# Designing a minibinder against a CheC-like protein

The surface covered by the binder is mostly helical, with adjoining loops and a little strand, and mixes nonpolar patches with polar and acidic side chains. It belongs to a CheC-like protein domain-containing protein from Eubacteriales. The 69-residue binder meets it with helices 1 and 3.

Target sequence: MNFECDKLNVFREISNIGSGNASTSLGMMLNEIVDIGIPKSDLISFSDITNSYDSPEELVVGTVLQLSGDMEGFILVIMKLDSAINLLSKVTGNNLEFDKEDYDLVRKELSSIGEICNILCGTYLTAISDMTSLSIDPSIPYFSVDMVRAIMNLPISLYGPVSDSILCIETDFFTTDNNIEGKYYFIPKVESCEKLLSSLGFAC

Starting binder: MSRLDQVASNILKILEMQFGDASEFVVESAEDAKRFFSELAARSKSSFIKRQYERFIALLEKLERLAER

All structures here, and all gains or losses in binding, come from calculation rather than measurement. Each design mutates the current lead, initially the starting binder, and is compared with it. Residues belong to the binder unless marked as the target's.

## Design 1

What does K13M + K62S + R65H do?

Prediction: Binding is essentially unchanged, and the lead stays. In helix 1, M13 settles against target M28. In helix 3, the short S62 loses the hydrogen bond to target S111, and H65 gives up the salt bridge to target E109. Either these polar links matter little or the new nonpolar contact offsets them.

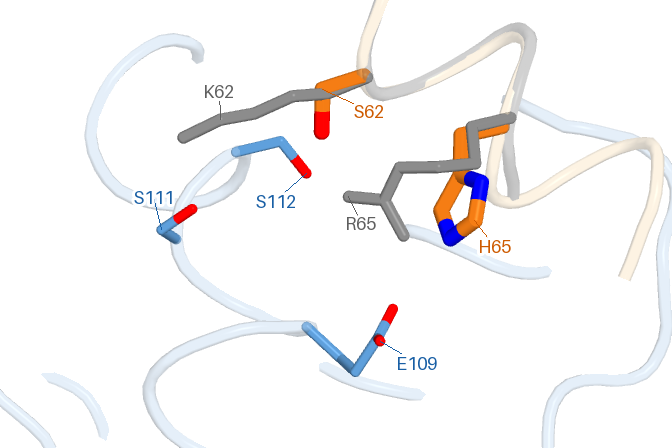
K62S and R65H near target E109, S111 and S112, with old side chains gray, new ones orange and target residues blue. In every panel, a dashed line is a polar contact in that particular model; some don't hold up in repeat predictions, and the text doesn't count them.

## Design 2

How does V7A + I11T + K62R compare?

Prediction: It scores level with the lead and is set aside. The smaller A7 and T11 in helix 1 only graze the nonpolar patch of target M29, V91 and I119. R62 shifts its hydrogen bond from target S111 to S112. A new backbone hydrogen bond between L4 and target V91 may help compensate for the looser packing.

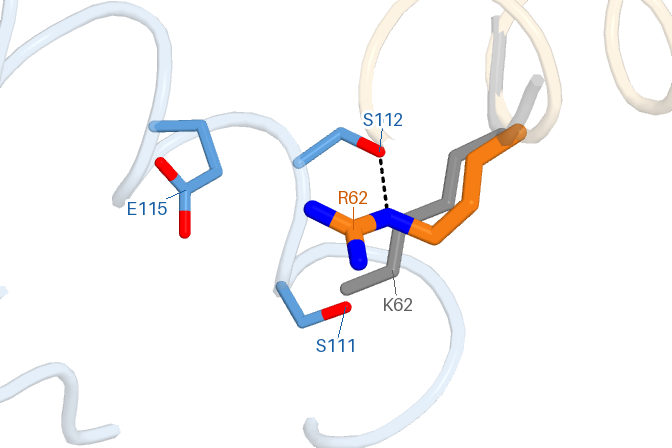
K62R beside target S111, S112 and E115.

## Design 3

What follows from L4V + A58T?

Prediction: Binding is stronger, making this the current lead. V4, early in helix 1, brushes target V91 and T92, while T58 in helix 3 has no lasting contact. Elsewhere, R3 reaches target T92 and M17 meets target M28, and Q18 trades its contacts with target I119 and G122 for a hydrogen bond to N21. The benefit may come from this resettling.

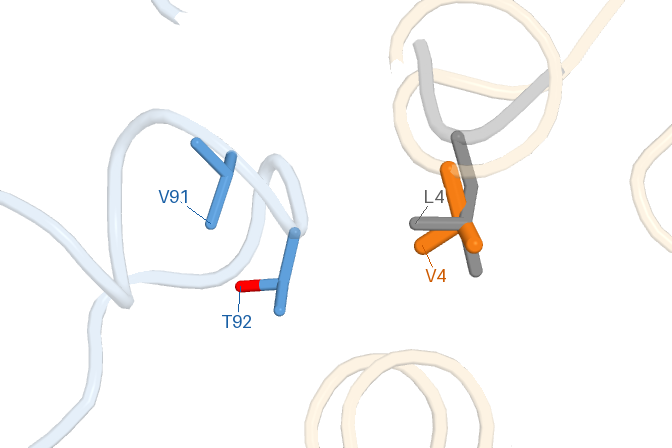
L4V next to target V91 and T92.

## Design 4

Where does D32E + F56I leave the binder?

Prediction: The calculation favors it, and both mutations carry forward. Position 32 in helix 2 stays off the interface. I56 in helix 3 rests on target I119, as phenylalanine did. I11 now lies against target M29, and Q18 returns from target N21 to G122. The smaller side chain might let the helices seat better, though neither mutation is tested alone.

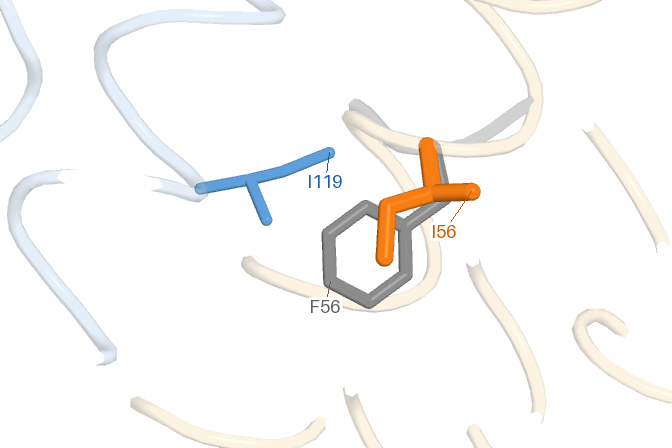
F56I with target I119.

## Design 5

What is the effect of S9V + F25Y + R55T?

Prediction: This design scores above the lead and replaces it. V9 in helix 1 and Y25 in a loop do not engage the target. In helix 3, R55's salt bridge to target E115 disappears, and the compact T55 fits against target E115 and N118. T58 and K62 also close in on target E115, and R51 hydrogen-bonds to the backbone of target P138. Closer packing plausibly outweighs the lost charge pair.

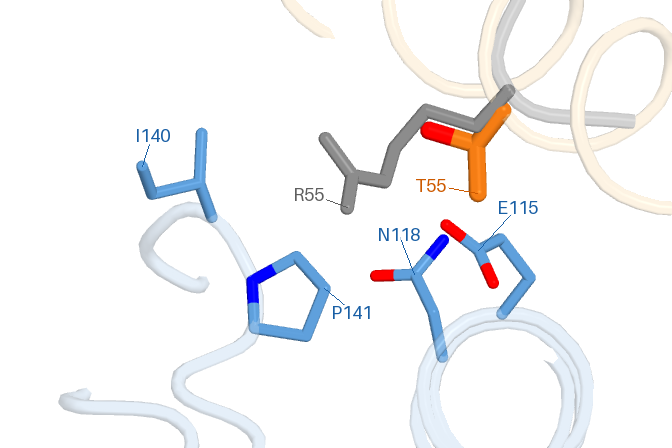
R55T among target E115, N118, I140 and P141.

## Design 6

How does the calculation treat R3K + Q52L + L66A?

Prediction: It shows no clear preference, so the lead remains. K3, at the start of helix 1, loses arginine's hydrogen bonds to the backbone of target M29, L30 and K90. In helix 3, L52 exchanges a hydrogen bond to target N118 for nonpolar contact with I119. A66 no longer reaches target L96 but keeps its backbone bond to N94. New contacts from N10 to target M29 may help balance the losses.

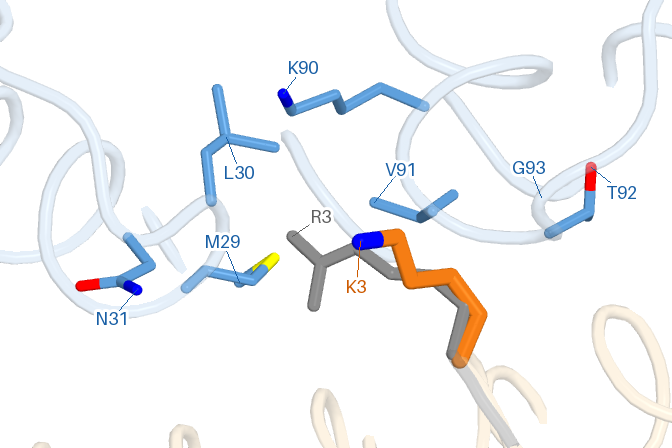
R3K near target M29 to N31 and K90 to G93.

## Design 7

What happens with I11L + E24K?

Prediction: Binding holds steady, and neither mutation is kept. Leucine branches differently from isoleucine and here sits more loosely against target M29 and I119. The charge reversal at loop position 24 lies off the interface. R51 gains a salt bridge to target D137, without a net benefit.

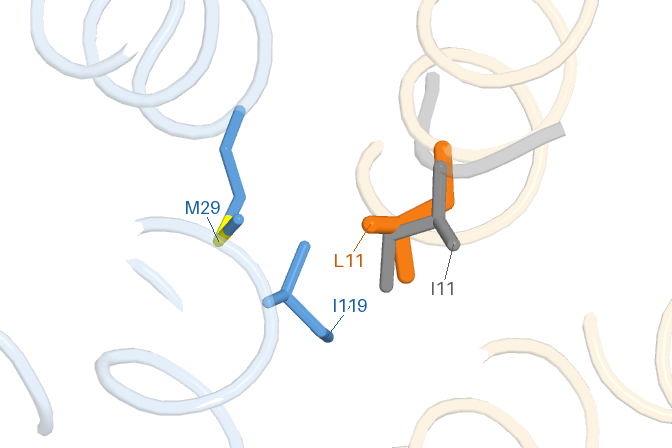
I11L with target M29 and I119.

## Design 8

How does Q52E + L63Q fare?

Prediction: It is strongly disfavored and is dropped. No reliable bound arrangement emerges, so only the old helix 3 contacts offer clues. Q52 hydrogen-bonded to target N118, and L63 lay against target V91 and T92. Glutamate adds negative charge near an already acidic helix, while glutamine puts a polar group at a largely nonpolar contact. Either could be responsible.

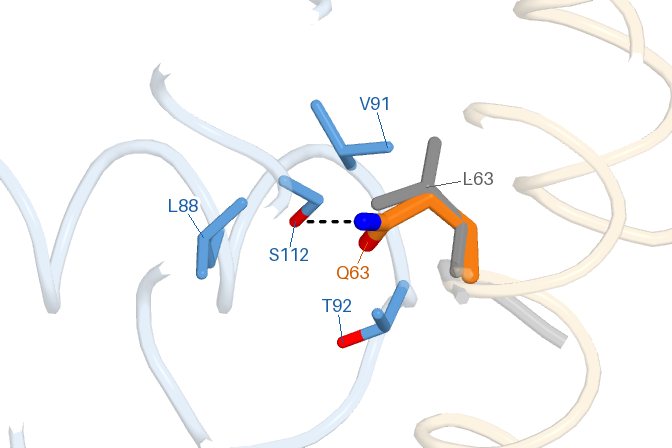
L63Q near target L88, V91, T92 and S112.

## Design 9

What comes of V7Y + K13G + Q52T?

Prediction: Binding is much weaker, and the lead stands. The bulky Y7 extends beyond target V91 to M29 and L30, yet I11 loses target I119, suggesting that helix 1 is displaced. G13 largely abandons target M28, and glycine tends to destabilize helices. T52 loses the hydrogen bond to target N118, but so did leucine in design 6, so that loss alone is an unlikely explanation.

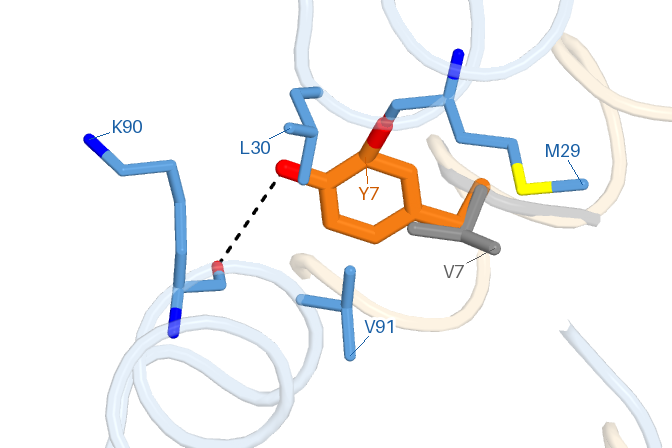
V7Y beside target M29, L30, K90 and V91.

## Design 10

How does Q18M + R35E + F36L score?

Prediction: It scores above the lead and takes its place. At the end of helix 1, Q18 hydrogen-bonded to the backbone of target G122, whereas M18 lies across target G122 and T123. Glycine leaves room for a partner's side chain, which methionine may fill well. Positions 35 and 36 in helix 2 make no contact but could contribute through the fold.

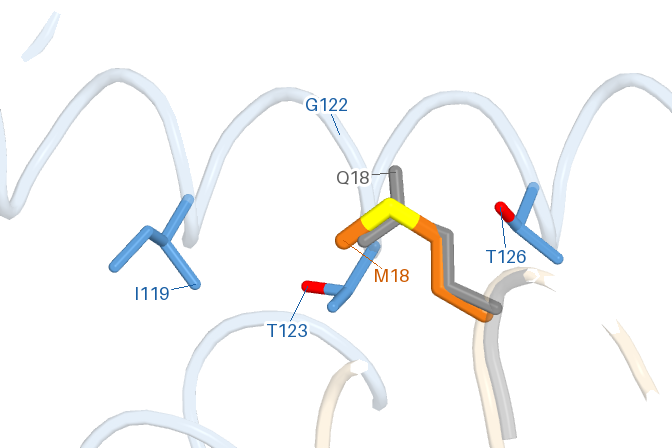
Q18M with target I119, G122, T123 and T126.

## Design 11

On this lead, what does I11L + S44T + E68A do?

Prediction: The calculation finds little difference, so nothing carries forward. This time leucine sits more snugly against target M29 and I119 than isoleucine does. Together with design 7, this suggests that either suits the position. Loop residue 44 remains off the interface, and A68 in helix 3 loses only a faint contact with target N94.

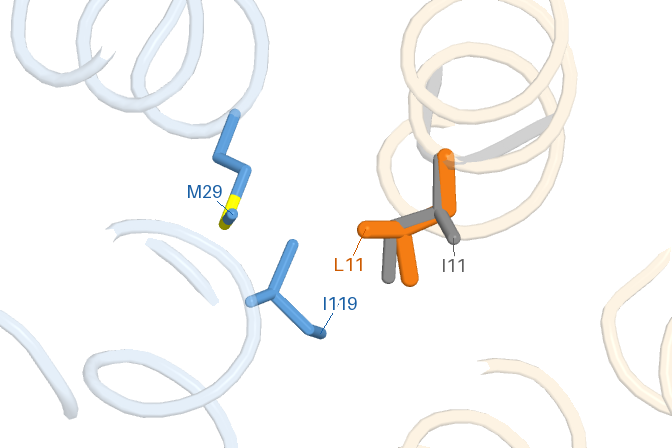
I11L alongside target M29 and I119.

## Design 12

What results from M18Y + I49Q + I56Y + L66I?

Prediction: Binding is stronger, giving a new lead. Y18 spans target N21 and T123, and its backbone hydrogen-bonds to target T126. A ring with a polar tip plausibly suits these partly polar surroundings. Nearby, F19 covers target G122 and I14 reaches target I119.

In helix 3, Y56 keeps the contact with target I119, so an aromatic ring is compatible with this site despite design 4. I66 moves from target L96 to T92, and Q49 stays clear of the target. No single mutation can be given the credit.

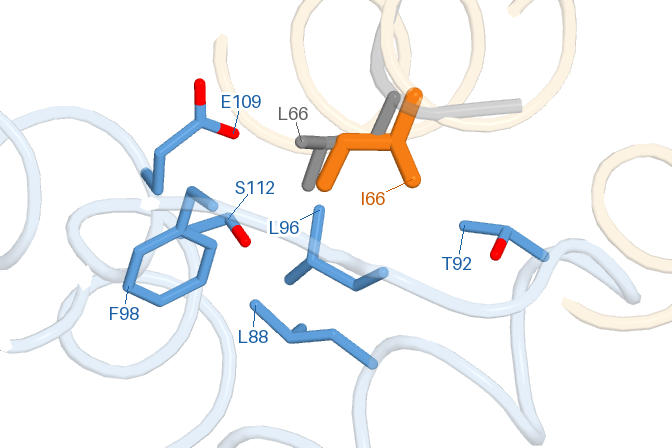
L66I among target L88, T92, L96, F98, E109 and S112.

## Design 13

What does R3W + R51H change?

Prediction: The pair scores below the lead and is discarded. W3 lies against target T92 and G93 but loses the hydrogen bond to the backbone of target K90. H51 in helix 3 makes firmer contact with target I140. Since design 6 tolerated losing arginine's hydrogen bonds, the contacts do not readily explain the decline.

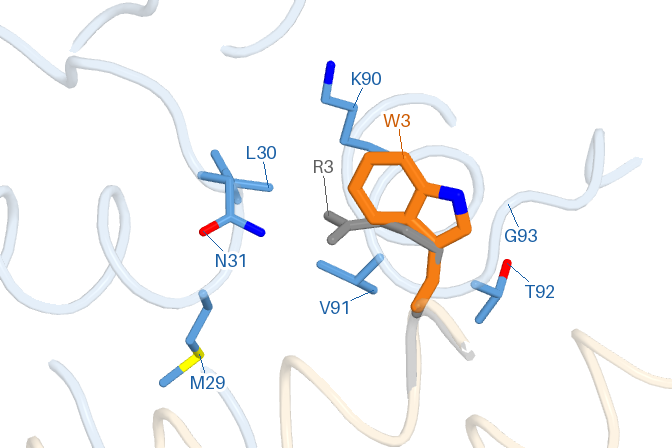
R3W near target M29 to N31 and K90 to G93.

## Design 14

What is the outcome of M17G + Y18S?

Prediction: Binding is far weaker, and the lead is retained. G17 loses a light contact with target M28, and S18 loses tyrosine's hold on target N21, T123 and T126. I11 and I14 also leave target I119. Removing bulk and introducing glycine probably loosens helix 1, and new polar bonds from R51 and T55 do not rescue the design.

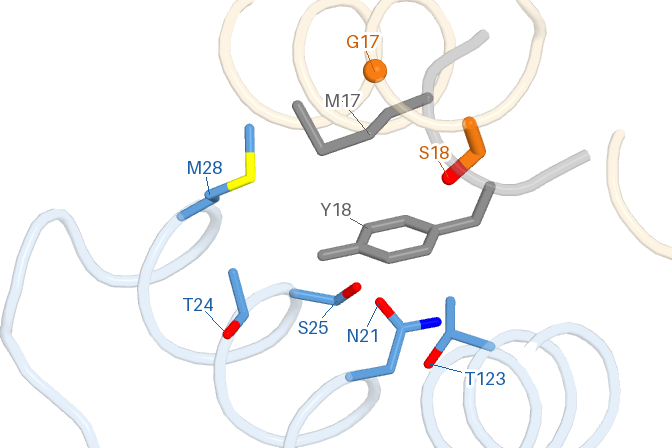
Y18S and M17G facing target N21, T24, S25, M28 and T123.

## Design 15

How does R3K + I14L + M17N + Y18N compare?

Prediction: It scores far below the lead and is not adopted. K3 loses its bond to target K90, a change tolerated earlier, and N17 grazes target M28 as methionine did. L14 keeps target S25 and M28 but loses M29 and I119, and I11 also parts from target I119. N18 hydrogen-bonds to target N21 and S25, yet these bonds apparently cannot replace the lost packing.

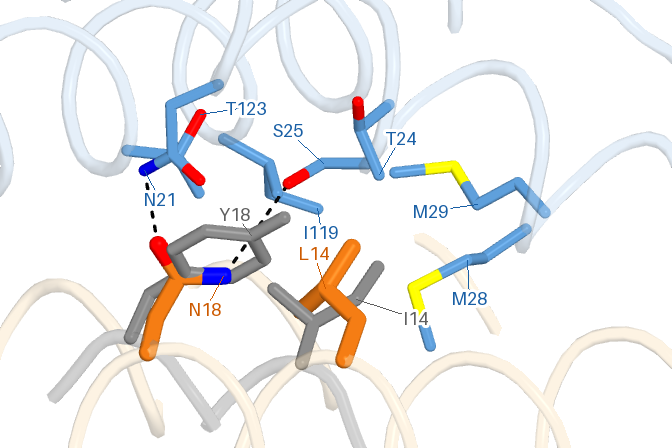
I14L and Y18N with target N21, T24, S25, M28, M29, I119 and T123.

## Design 16

Where does R3M + T55K land?

Prediction: It is on a par with the lead, which stays. M3 keeps target T92 without bonding to target K90, further evidence that this hydrogen bond is dispensable. K55 leaves target E115 and N118 for P141 and forms no salt bridge, so restoring a positive charge here brings no evident gain.

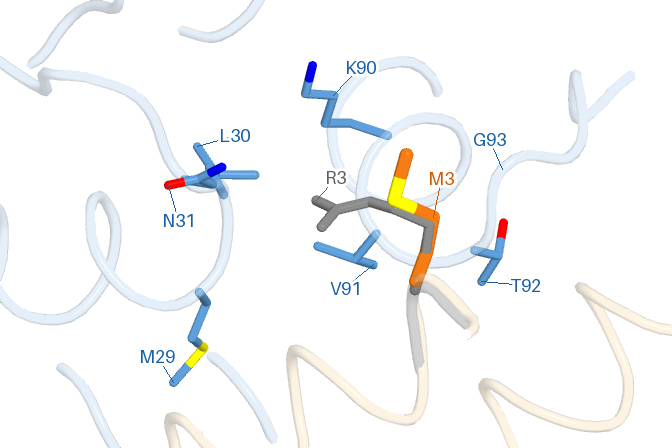
R3M near target M29 to N31 and K90 to G93.

## The resulting binder

Design 12 is the best overall, accumulating the changes from designs 3, 4, 5, 10 and 12. Its predicted binding is much stronger than the starting binder's, and its interface is modelled with confidence.

Final binder: MSRVDQVAVNILKILEMYFGDASEYVVESAEEAKELFSELAARSKSSFQKRQYETYITLLEKLERIAER

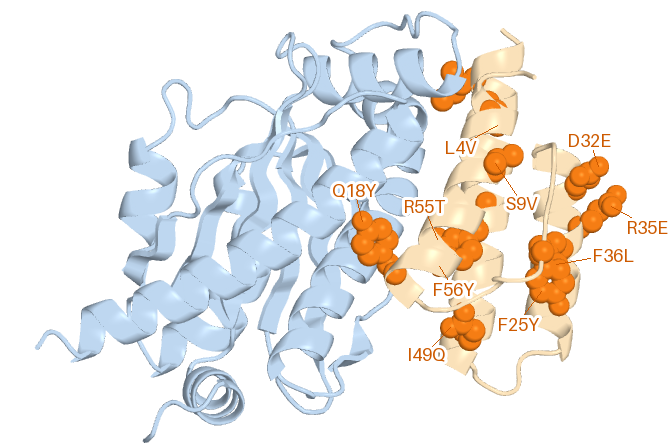
The final complex, with the target pale blue, the binder pale orange and side chains that differ from the start as orange spheres.

## What this target wants

Mutations were tested in groups, so these preferences are inferences.

Along helix 1, the predictions favor compact, nonpolar side chains at positions 7, 11 and 14, covering target V91, I119, M28 and M29. Isoleucine and leucine both serve at 11. Position 18 fares best with a large residue, methionine or tyrosine, over target T123, with F19 covering target G122 in the best design.

Along helix 3, they favor hydrophobic or aromatic residues at 56, 59, 63 and 66, against target I119, I116, V91 and T92. Threonines at 55 and 58 fit beside target E115, and glutamine at 52 bonds to target N118. K62 and R69 complement target E115 and E109, although individual polar links often appear expendable.

The calculations disfavor designs with small polar residues at 18, glycine at 13 or 17, bulky aromatics at 3 or 7, or glutamate at 52 paired with glutamine at 63. Above all, they favor keeping the nonpolar surface around target I119 covered, even over adding hydrogen bonds.